Scientist: The site on tRNA 2-thiouridine synthesizing protein C from Pseudoteredinibacter poses a mixed chemical problem. Its strands offer greasy side chains such as Ile9, Leu11 and Val121, and its helices add Val29 and several small alanines. Around these lie charged and polar groups, including Lys7, Glu25, Asp28 and Gln38, and a loop that presents an aromatic ring, Phe36. A binder has to cover the greasy part without burying charge badly. Here are the two chains, the binder being a 68-residue minibinder.

Target: MSQPSPKNIALICHHSPYGSAKARELIDVALAAAAFDQNVSLIFMGAGVLQLKDGQDPSSIEQKNLGKLLSMLELYDIENIFALDSAIEQFGMKDGSLSAAAKVVDAQNIANWLQEQDICVSL

Starting binder: QSEESQEEFYKSILERAEETYKKISKDNPEFRKEFKYYLDQAKKNLKIKNYKRLLIALAALPRLIIYN

Predicted complex (target, then binder):
Amino acid sequence: MSQPSPKNIALICHHSPYGSAKARELIDVALAAAAFDQNVSLIFMGAGVLQLKDGQDPSSIEQKNLGKLLSMLELYDIENIFALDSAIEQFGMKDGSLSAAAKVVDAQNIANWLQEQDICVSL
Amino acid sequence: QSEESQEEFYKSILERAEETYKKISKDNPEFRKEFKYYLDQAKKNLKIKNYKRLLIALAALPRLIIYN
Repeated sequence: MSQPSPKNIALICHHSPYGSAKARELIDVALAAAAFDQNVSLIFMGAGVLQLKDGQDPSSIEQKNLGKLLSMLELYDIENIFALDSAIEQFGMKDGSLSAAAKVVDAQNIANWLQEQDICVSL
Repeated sequence: QSEESQEEFYKSILERAEETYKKISKDNPEFRKEFKYYLDQAKKNLKIKNYKRLLIALAALPRLIIYN
């Protein structure tokens, strides 16, 4: 039986790393999709861009675990990581370094990217 | 609808995980058994729409691959 074609999957990340496990749950499913050779991209919007901020509070167990999970994105070659420019500006992140190799892009670029995906999911 | 997209997403992962399971060598029975356990748990929980337990099972599969 032939192997099914990889799907292009975009995961839309709205949740702050603070206050819930939802940010971690999204990273877990991104890793699962990538582990099975799907083409995964991550689109950070709203408070979700806070997941990308270097120097997250290391005293939080949830944030230490997020740092570990984000390092695994690199191991699975998840390269298409986008952050909405207006969200970066809203949270004062324009001049800071970002965790992972995130690309700051505008809303039109995100819209164009999502139109090319087989599956777009907001968890 | 977002629920349809979510289910399509999970189905796409499970379809490929099933193909991976078929490729796991019978000479590695511990890995094969444990992979099937989590694969079956994920399938069951998707069918009954228990997304919390589904996510737990899906999260285990990448870790099994890394350590085998």

Colleague: Bear in mind that every structure and every outcome we discuss is computed by a structural model; the effects are likely, but nobody has verified them by measurement. The starting design is the first incumbent, and the model can't place it on the target with any confidence.

Scientist: The first variant carries two substitutions, p.Arg16Lys in the binder's helix 1 and p.Arg63Phe in its helix 3. How does it fare?

Colleague: Predicted affinity is lower, so the starting design remains the incumbent. Neither design is placed reliably, so there are no contacts to explain the drop, and the two substitutions can't be separated.

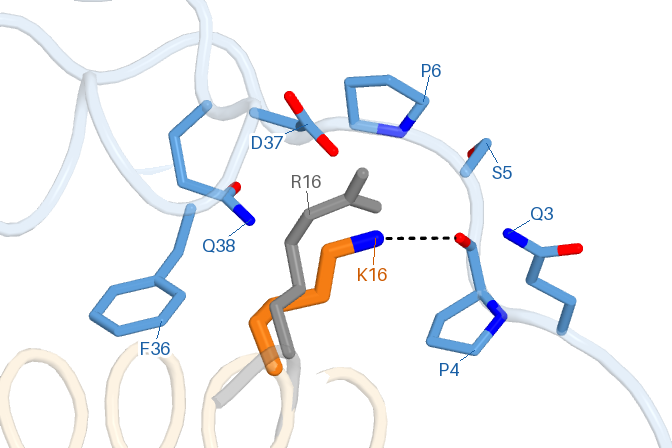
Close-up of p.Arg16Lys, with the old side chain gray, the new one orange and the target's residues blue, among them Pro4, Phe36, Asp37 and Gln38. The close-ups each come from a single predicted structure, whose polar contacts are dashed; only those that persist from model to model count as bonds in the text.

Scientist: Back to the starting design, then, with p.Phe9Met in helix 1. Both side chains are nonpolar, but one is a rigid ring and the other a flexible chain.

Colleague: Predicted affinity is much higher, and this variant becomes the incumbent. The model now settles on a pose, in which binder Met9 lies against target Ile9, Val29, Ile119 and Val121. A slim, flexible nonpolar chain probably fits among these aliphatic side chains more easily than a ring does.

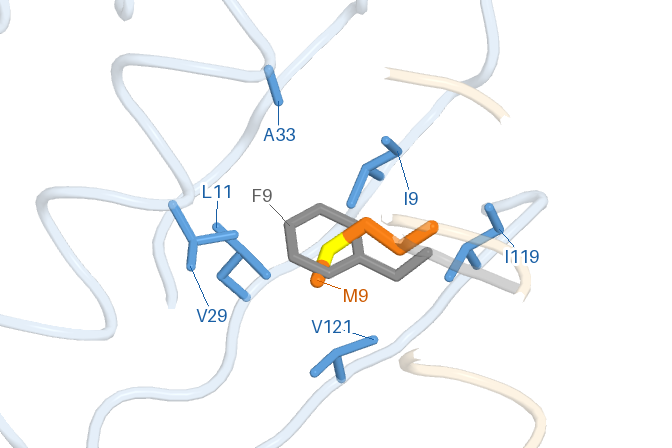
Close-up of p.Phe9Met, with target residues Ile9, Val29, Ile119 and Val121 among those drawn.

Scientist: Next come p.Ala17His and p.Lys22Ile together, both in helix 1.

Colleague: Much lower predicted affinity, and the pair is dropped. In the incumbent, Ala17 sits against target Phe36, while Lys22 only grazes Met1. With both replaced, the confident pose is gone. The larger, polar histidine may crowd the Phe36 contact, but this variant alone can't say which substitution does the harm.

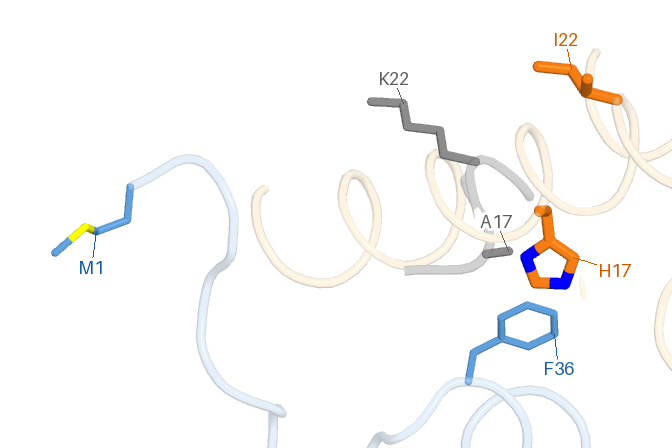
Close-up of p.Ala17His and p.Lys22Ile, with target residues Met1 and Phe36.

Scientist: What about p.Ser12Thr with p.Arg16Lys, again in helix 1? The second was part of the first variant.

Colleague: This time predicted affinity is higher, and both substitutions are carried forward. Ser12 had a hydrogen bond from its backbone to target Gln38; Thr12 instead rests against Lys7 and Gln38. Arg16 gives up a good deal: side-chain hydrogen bonds to the backbone of Pro4 and Phe36, a salt bridge with Asp37, and contacts with Pro6, Phe36 and Gln38. Lys16 keeps only Phe36, though binder Ile13 now reaches that ring too. The contact list doesn't explain the gain, and the credit stays shared.

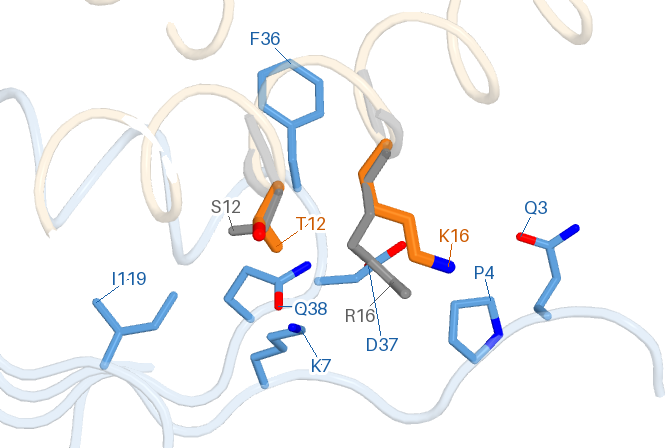
Close-up of p.Ser12Thr and p.Arg16Lys, with target residues Lys7, Phe36, Asp37 and Gln38 among those drawn.

Scientist: And p.Ser5Ala, near the start of helix 1?

Colleague: Predicted affinity is essentially unchanged, so the incumbent stays. Serine and alanine alike make only glancing contact with target Ile119, Cys120 and Val121. The hydroxyl seems to contribute little there.

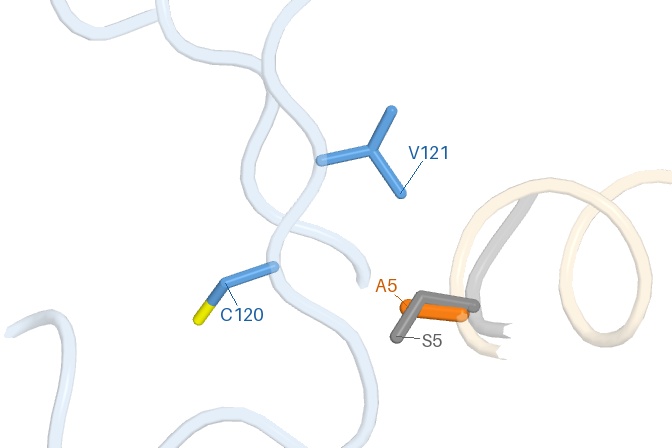
Close-up of p.Ser5Ala, with target residues Cys120 and Val121.

Scientist: Now helix 3, where p.Pro62Val swaps one nonpolar side chain for another.

Colleague: Predicted affinity is much lower, and the substitution is rejected. Pro62 touches target Ala32, Ala35 and Tyr76, and its backbone hydrogen-bonds to Tyr76. With valine, the model loses its confident placement altogether. Similar greasiness evidently isn't enough; the proline's particular shape may matter.

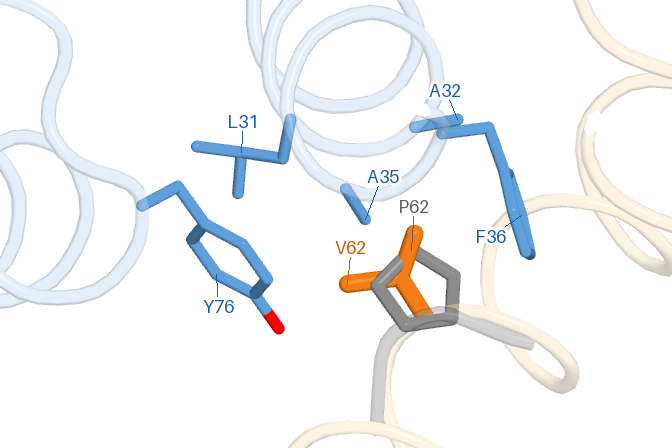
Close-up of p.Pro62Val laid onto the earlier design's pose, with target residues Ala32, Ala35 and Tyr76 among those drawn.

Scientist: At the very start of helix 1, p.Ser2Asn offers a longer polar side chain.

Colleague: It leaves predicted affinity about where it was, and the incumbent is kept. Ser2 has no lasting contact with the target. Asn2 gains a side-chain hydrogen bond to the backbone of Ser122, and binder Gln6 moves against Val121. A polar contact at this outer end may simply be worth little.

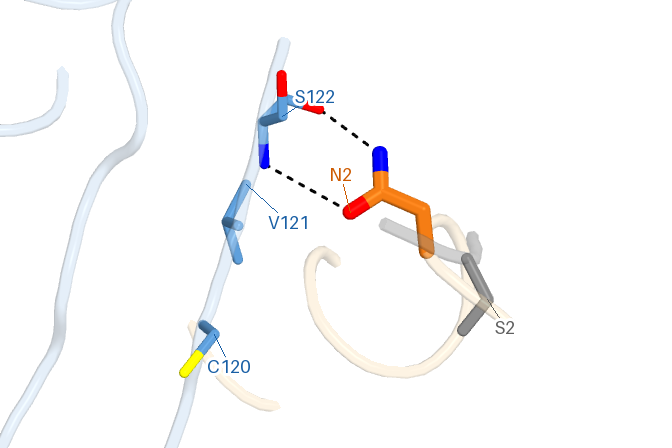
Close-up of p.Ser2Asn, with target residues Cys120, Val121 and Ser122.

Scientist: What does reversing a charge do, as in p.Glu19Arg in helix 1?

Colleague: It gives a lower predicted affinity, and the incumbent stands. Glu19 merely brushes target Gln3, whereas Arg19 lies against Pro4. The new contact looks fuller than the old one, so the contacts don't account for the loss.

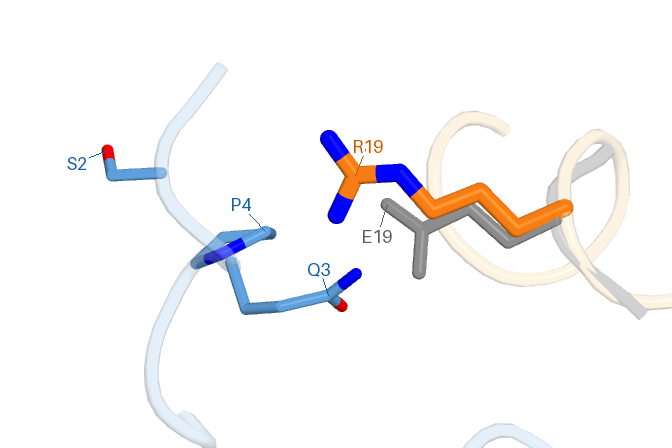
Close-up of p.Glu19Arg, with target residues Ser2, Gln3 and Pro4.

Scientist: Two positions return with different side chains in the next variant: p.Ser5Met in helix 1 and p.Pro62Ile in helix 3.

Colleague: Predicted affinity is lower, and neither is kept. Met5 makes a firmer contact with target Ile119 than Ser5 did. Ile62 still touches Ala32 and Tyr76 and adds Leu31, but it loses Ala35 and the backbone hydrogen bond to Tyr76. Those losses may outweigh the gains, though the pairing hides each substitution's share.

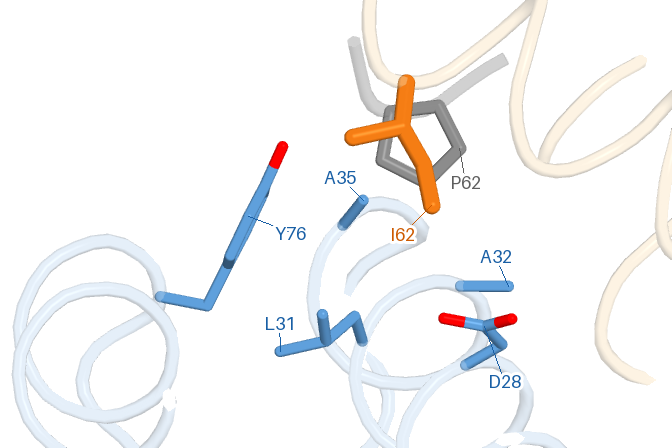
Close-up of p.Pro62Ile, with target residues Leu31, Ala32, Ala35 and Tyr76 among those drawn.

Scientist: Positions 17 and 63 also come back, as p.Ala17Ser in helix 1 and p.Arg63Pro in helix 3.

Colleague: Much lower predicted affinity; the incumbent holds. Ala17 loses its contact with target Phe36, and Arg63, which had sat near the like-charged target Arg24, is gone too, but so is any confident pose. Proline tends to disturb a helix, which could outweigh relief from that repulsion. Serine's part can't be separated from it.

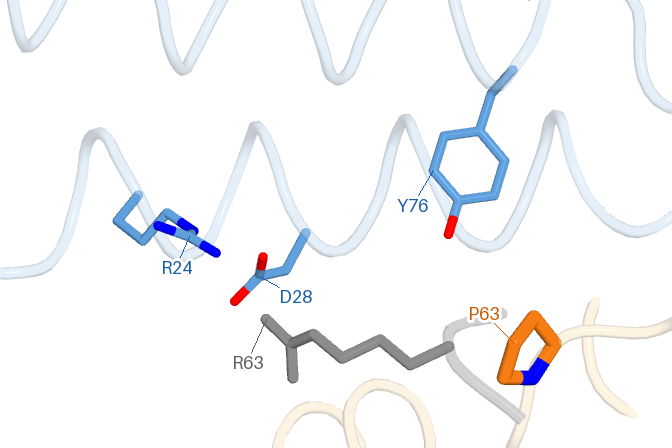
Close-up of p.Arg63Pro laid onto the earlier design's pose, with target residues Arg24, Asp28 and Tyr76.

Scientist: Helix 1 has an acidic residue close to the target's greasy strands. What does p.Glu8Ile do?

Colleague: It makes predicted affinity much lower, and it is not adopted. Glu8 already lies against target Ile119, yet isoleucine in its place leaves the model without a trusted pose. More greasiness is not what this position lacks, it seems, although the contacts show no charged partner for Glu8.

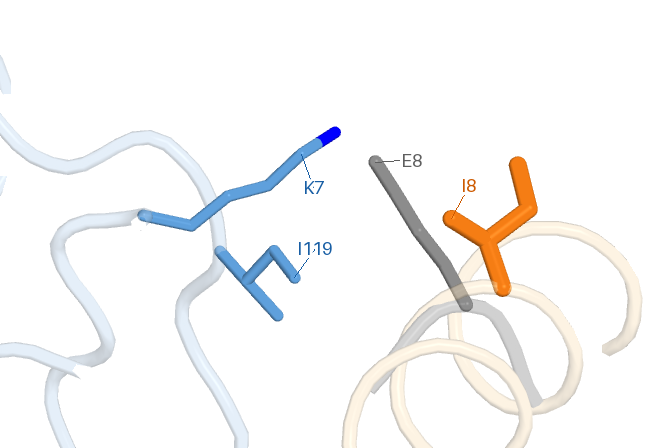
Close-up of p.Glu8Ile laid onto the earlier design's pose, with target residues Lys7 and Ile119.

Scientist: Then p.Met9Ser, at the position that changed earlier?

Colleague: The incumbent keeps its methionine, because predicted affinity is much lower with serine. Met9 touches target Ile9, Val29, Ile119 and Val121; with Ser9 no dependable pose remains. A short polar side chain probably can't fill or satisfy such a nonpolar setting.

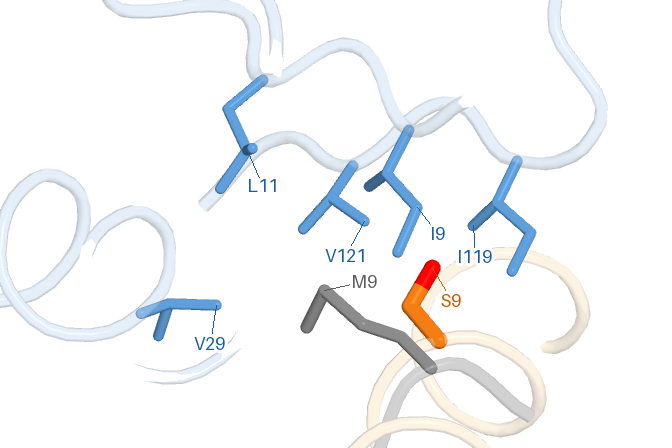
Close-up of p.Met9Ser, with target residues Ile9, Val29, Ile119 and Val121 among those drawn.

Scientist: In helix 3, p.Ala59Phe puts a large ring where there is a single methyl group.

Colleague: Predicted affinity is much lower, and alanine stays. Here the pose survives: Phe59 keeps the contact with target Asp28 and adds Val29, while binder Pro62 shifts onto Phe36. More contact, then, but a worse prediction, perhaps because the bulky ring forces the helix to adjust around it.

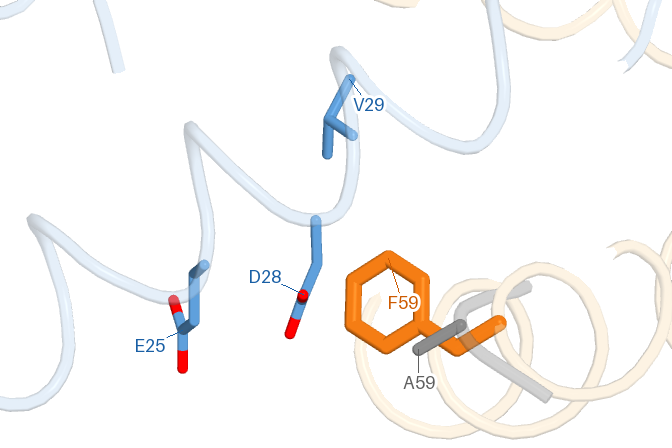
Close-up of p.Ala59Phe, with target residues Glu25, Asp28 and Val29.

Scientist: Suppose position 9 goes back to its original ring, p.Met9Phe, now that other residues have changed.

Colleague: That variant is rejected as well, with much lower predicted affinity. The contacts with target Ile9, Val29, Ile119 and Val121 vanish along with the confident pose. The preference for methionine therefore holds in the newer background, in keeping with a slim, flexible side chain suiting the spot better than a ring.

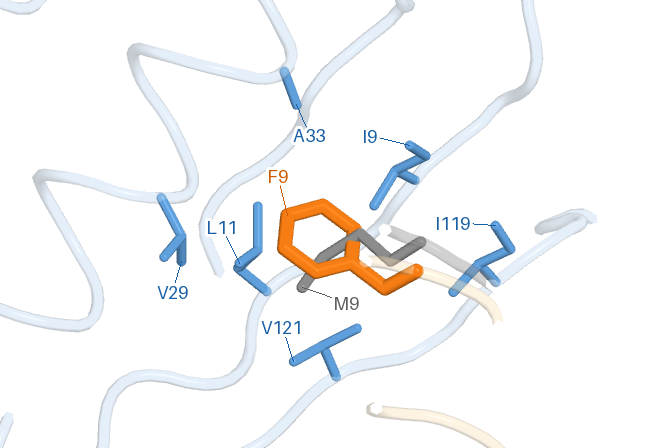
Close-up of p.Met9Phe, with target residues Ile9, Val29, Ile119 and Val121 among those drawn.

Scientist: And p.Glu8Val, a smaller nonpolar choice than isoleucine?

Colleague: Much lower predicted affinity again, so Glu8 remains. Its contact with target Ile119 is lost with the pose. Since valine and isoleucine differ in size but share a lack of charge, polarity may be what matters here.

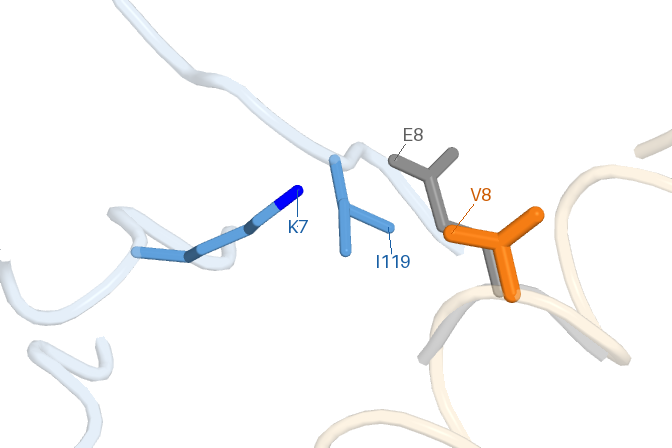
Close-up of p.Glu8Val laid onto the earlier design's pose, with target residues Lys7 and Ile119.

Scientist: Position 16 now holds lysine. What follows from p.Lys16Ala?

Colleague: Predicted affinity is higher, and alanine enters the incumbent. Both side chains touch target Phe36. Elsewhere binder Leu55 gains a contact with Asp28, while Ile13 loses its own with Phe36. A small nonpolar group probably suits the ring at least as well as a long charged chain.

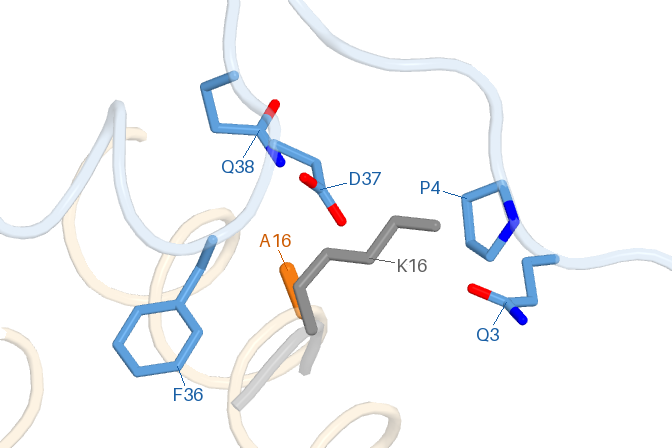
Close-up of p.Lys16Ala, with target residues Pro4, Phe36, Asp37 and Gln38 among those drawn.

Scientist: Next door, p.Ala17Trp offers target Phe36 a large aromatic partner.

Colleague: The prediction is much lower affinity, and the incumbent is unchanged. Ala17 rests against Phe36, but with Trp17 the model finds no placement it trusts. The likeliest reason is size: there seems to be little room for a big side chain.

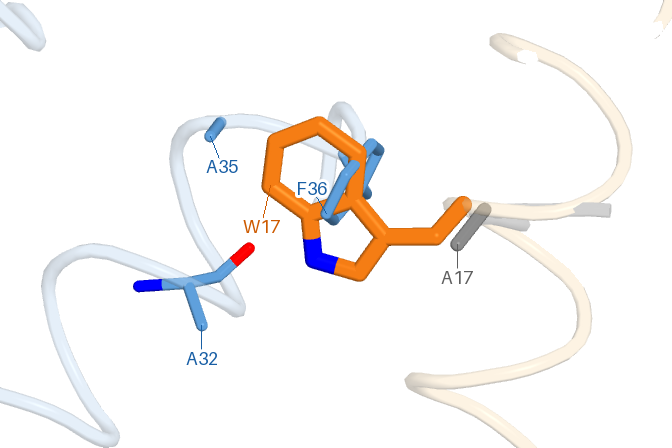
Close-up of p.Ala17Trp laid onto the earlier design's pose, with target residues Ala32, Ala35 and Phe36.

Scientist: What of p.Gln6Leu, in helix 1 facing the strands?

Colleague: Predicted affinity is higher, and leucine is carried forward. Gln6 lies against target Leu123; Leu6 touches Val121 and Leu123 only lightly. Ile13 regains Phe36, but Tyr10 loses Val29, Thr12 loses Gln38, and the backbone hydrogen bond from Pro62 to Tyr76 goes. The contacts alone don't explain the gain, though a nonpolar side chain does suit nonpolar neighbours.

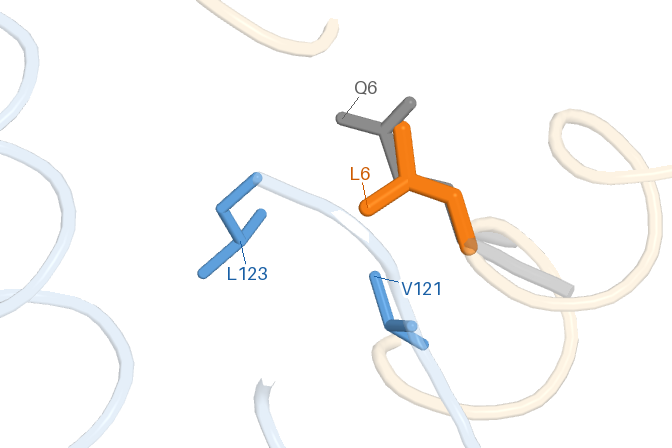
Close-up of p.Gln6Leu, with target residues Val121 and Leu123.

Scientist: Which design stands as the best overall?

Colleague: This last one, with Leu6, Met9, Thr12 and Ala16 in place of the starting residues. Its predicted affinity is much higher than the starting design's, and the model places it confidently.

Final binder: QSEESLEEMYKTILEAAEETYKKISKDNPEFRKEFKYYLDQAKKNLKIKNYKRLLIALAALPRLIIYN

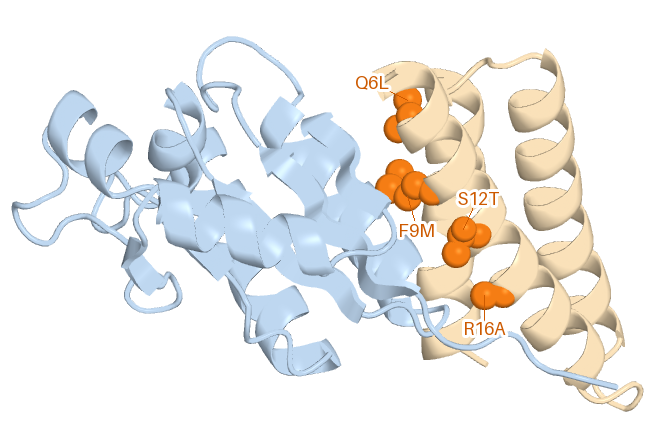
The whole final complex, with the target pale blue, the binder pale orange and the side chains that differ from the start shown as orange spheres.

Scientist: So what does this target want from a binder?

Colleague: The predictions favor a helix 1 that lays a slim, flexible nonpolar side chain among the target's Ile9, Val29 and Val121. Methionine at position 9 does this, while phenylalanine and serine both fail. Beside it, position 8 should stay glutamate, since both nonpolar replacements lose the pose. Position 6 favors leucine over glutamine.

Around target Phe36, small is better. Ala16 improves on lysine, and Ala17 should not become tryptophan; histidine and serine there also appear in poor variants, but always with a second substitution. Ile13, Phe35, Leu61 and Ile65 supply further nonpolar contact with that ring.

On helix 3, Leu55 and Leu58 cover the target's helices, Ala59 should stay small, and Pro62 is best left alone: valine is much worse, and isoleucine does poorly in a paired variant. Thr12 arrives in an improved pair, so its own worth is uncertain. Glu19 is preferred to arginine, for reasons the contacts don't reveal.

At the edge, positions 2 and 5 tolerate modest changes without benefit. Above all, avoid judging a substitution by the contacts it adds: Phe59 gains contact and is predicted to bind far less well, while position 16 sheds a salt bridge and hydrogen bonds on the way to a better design.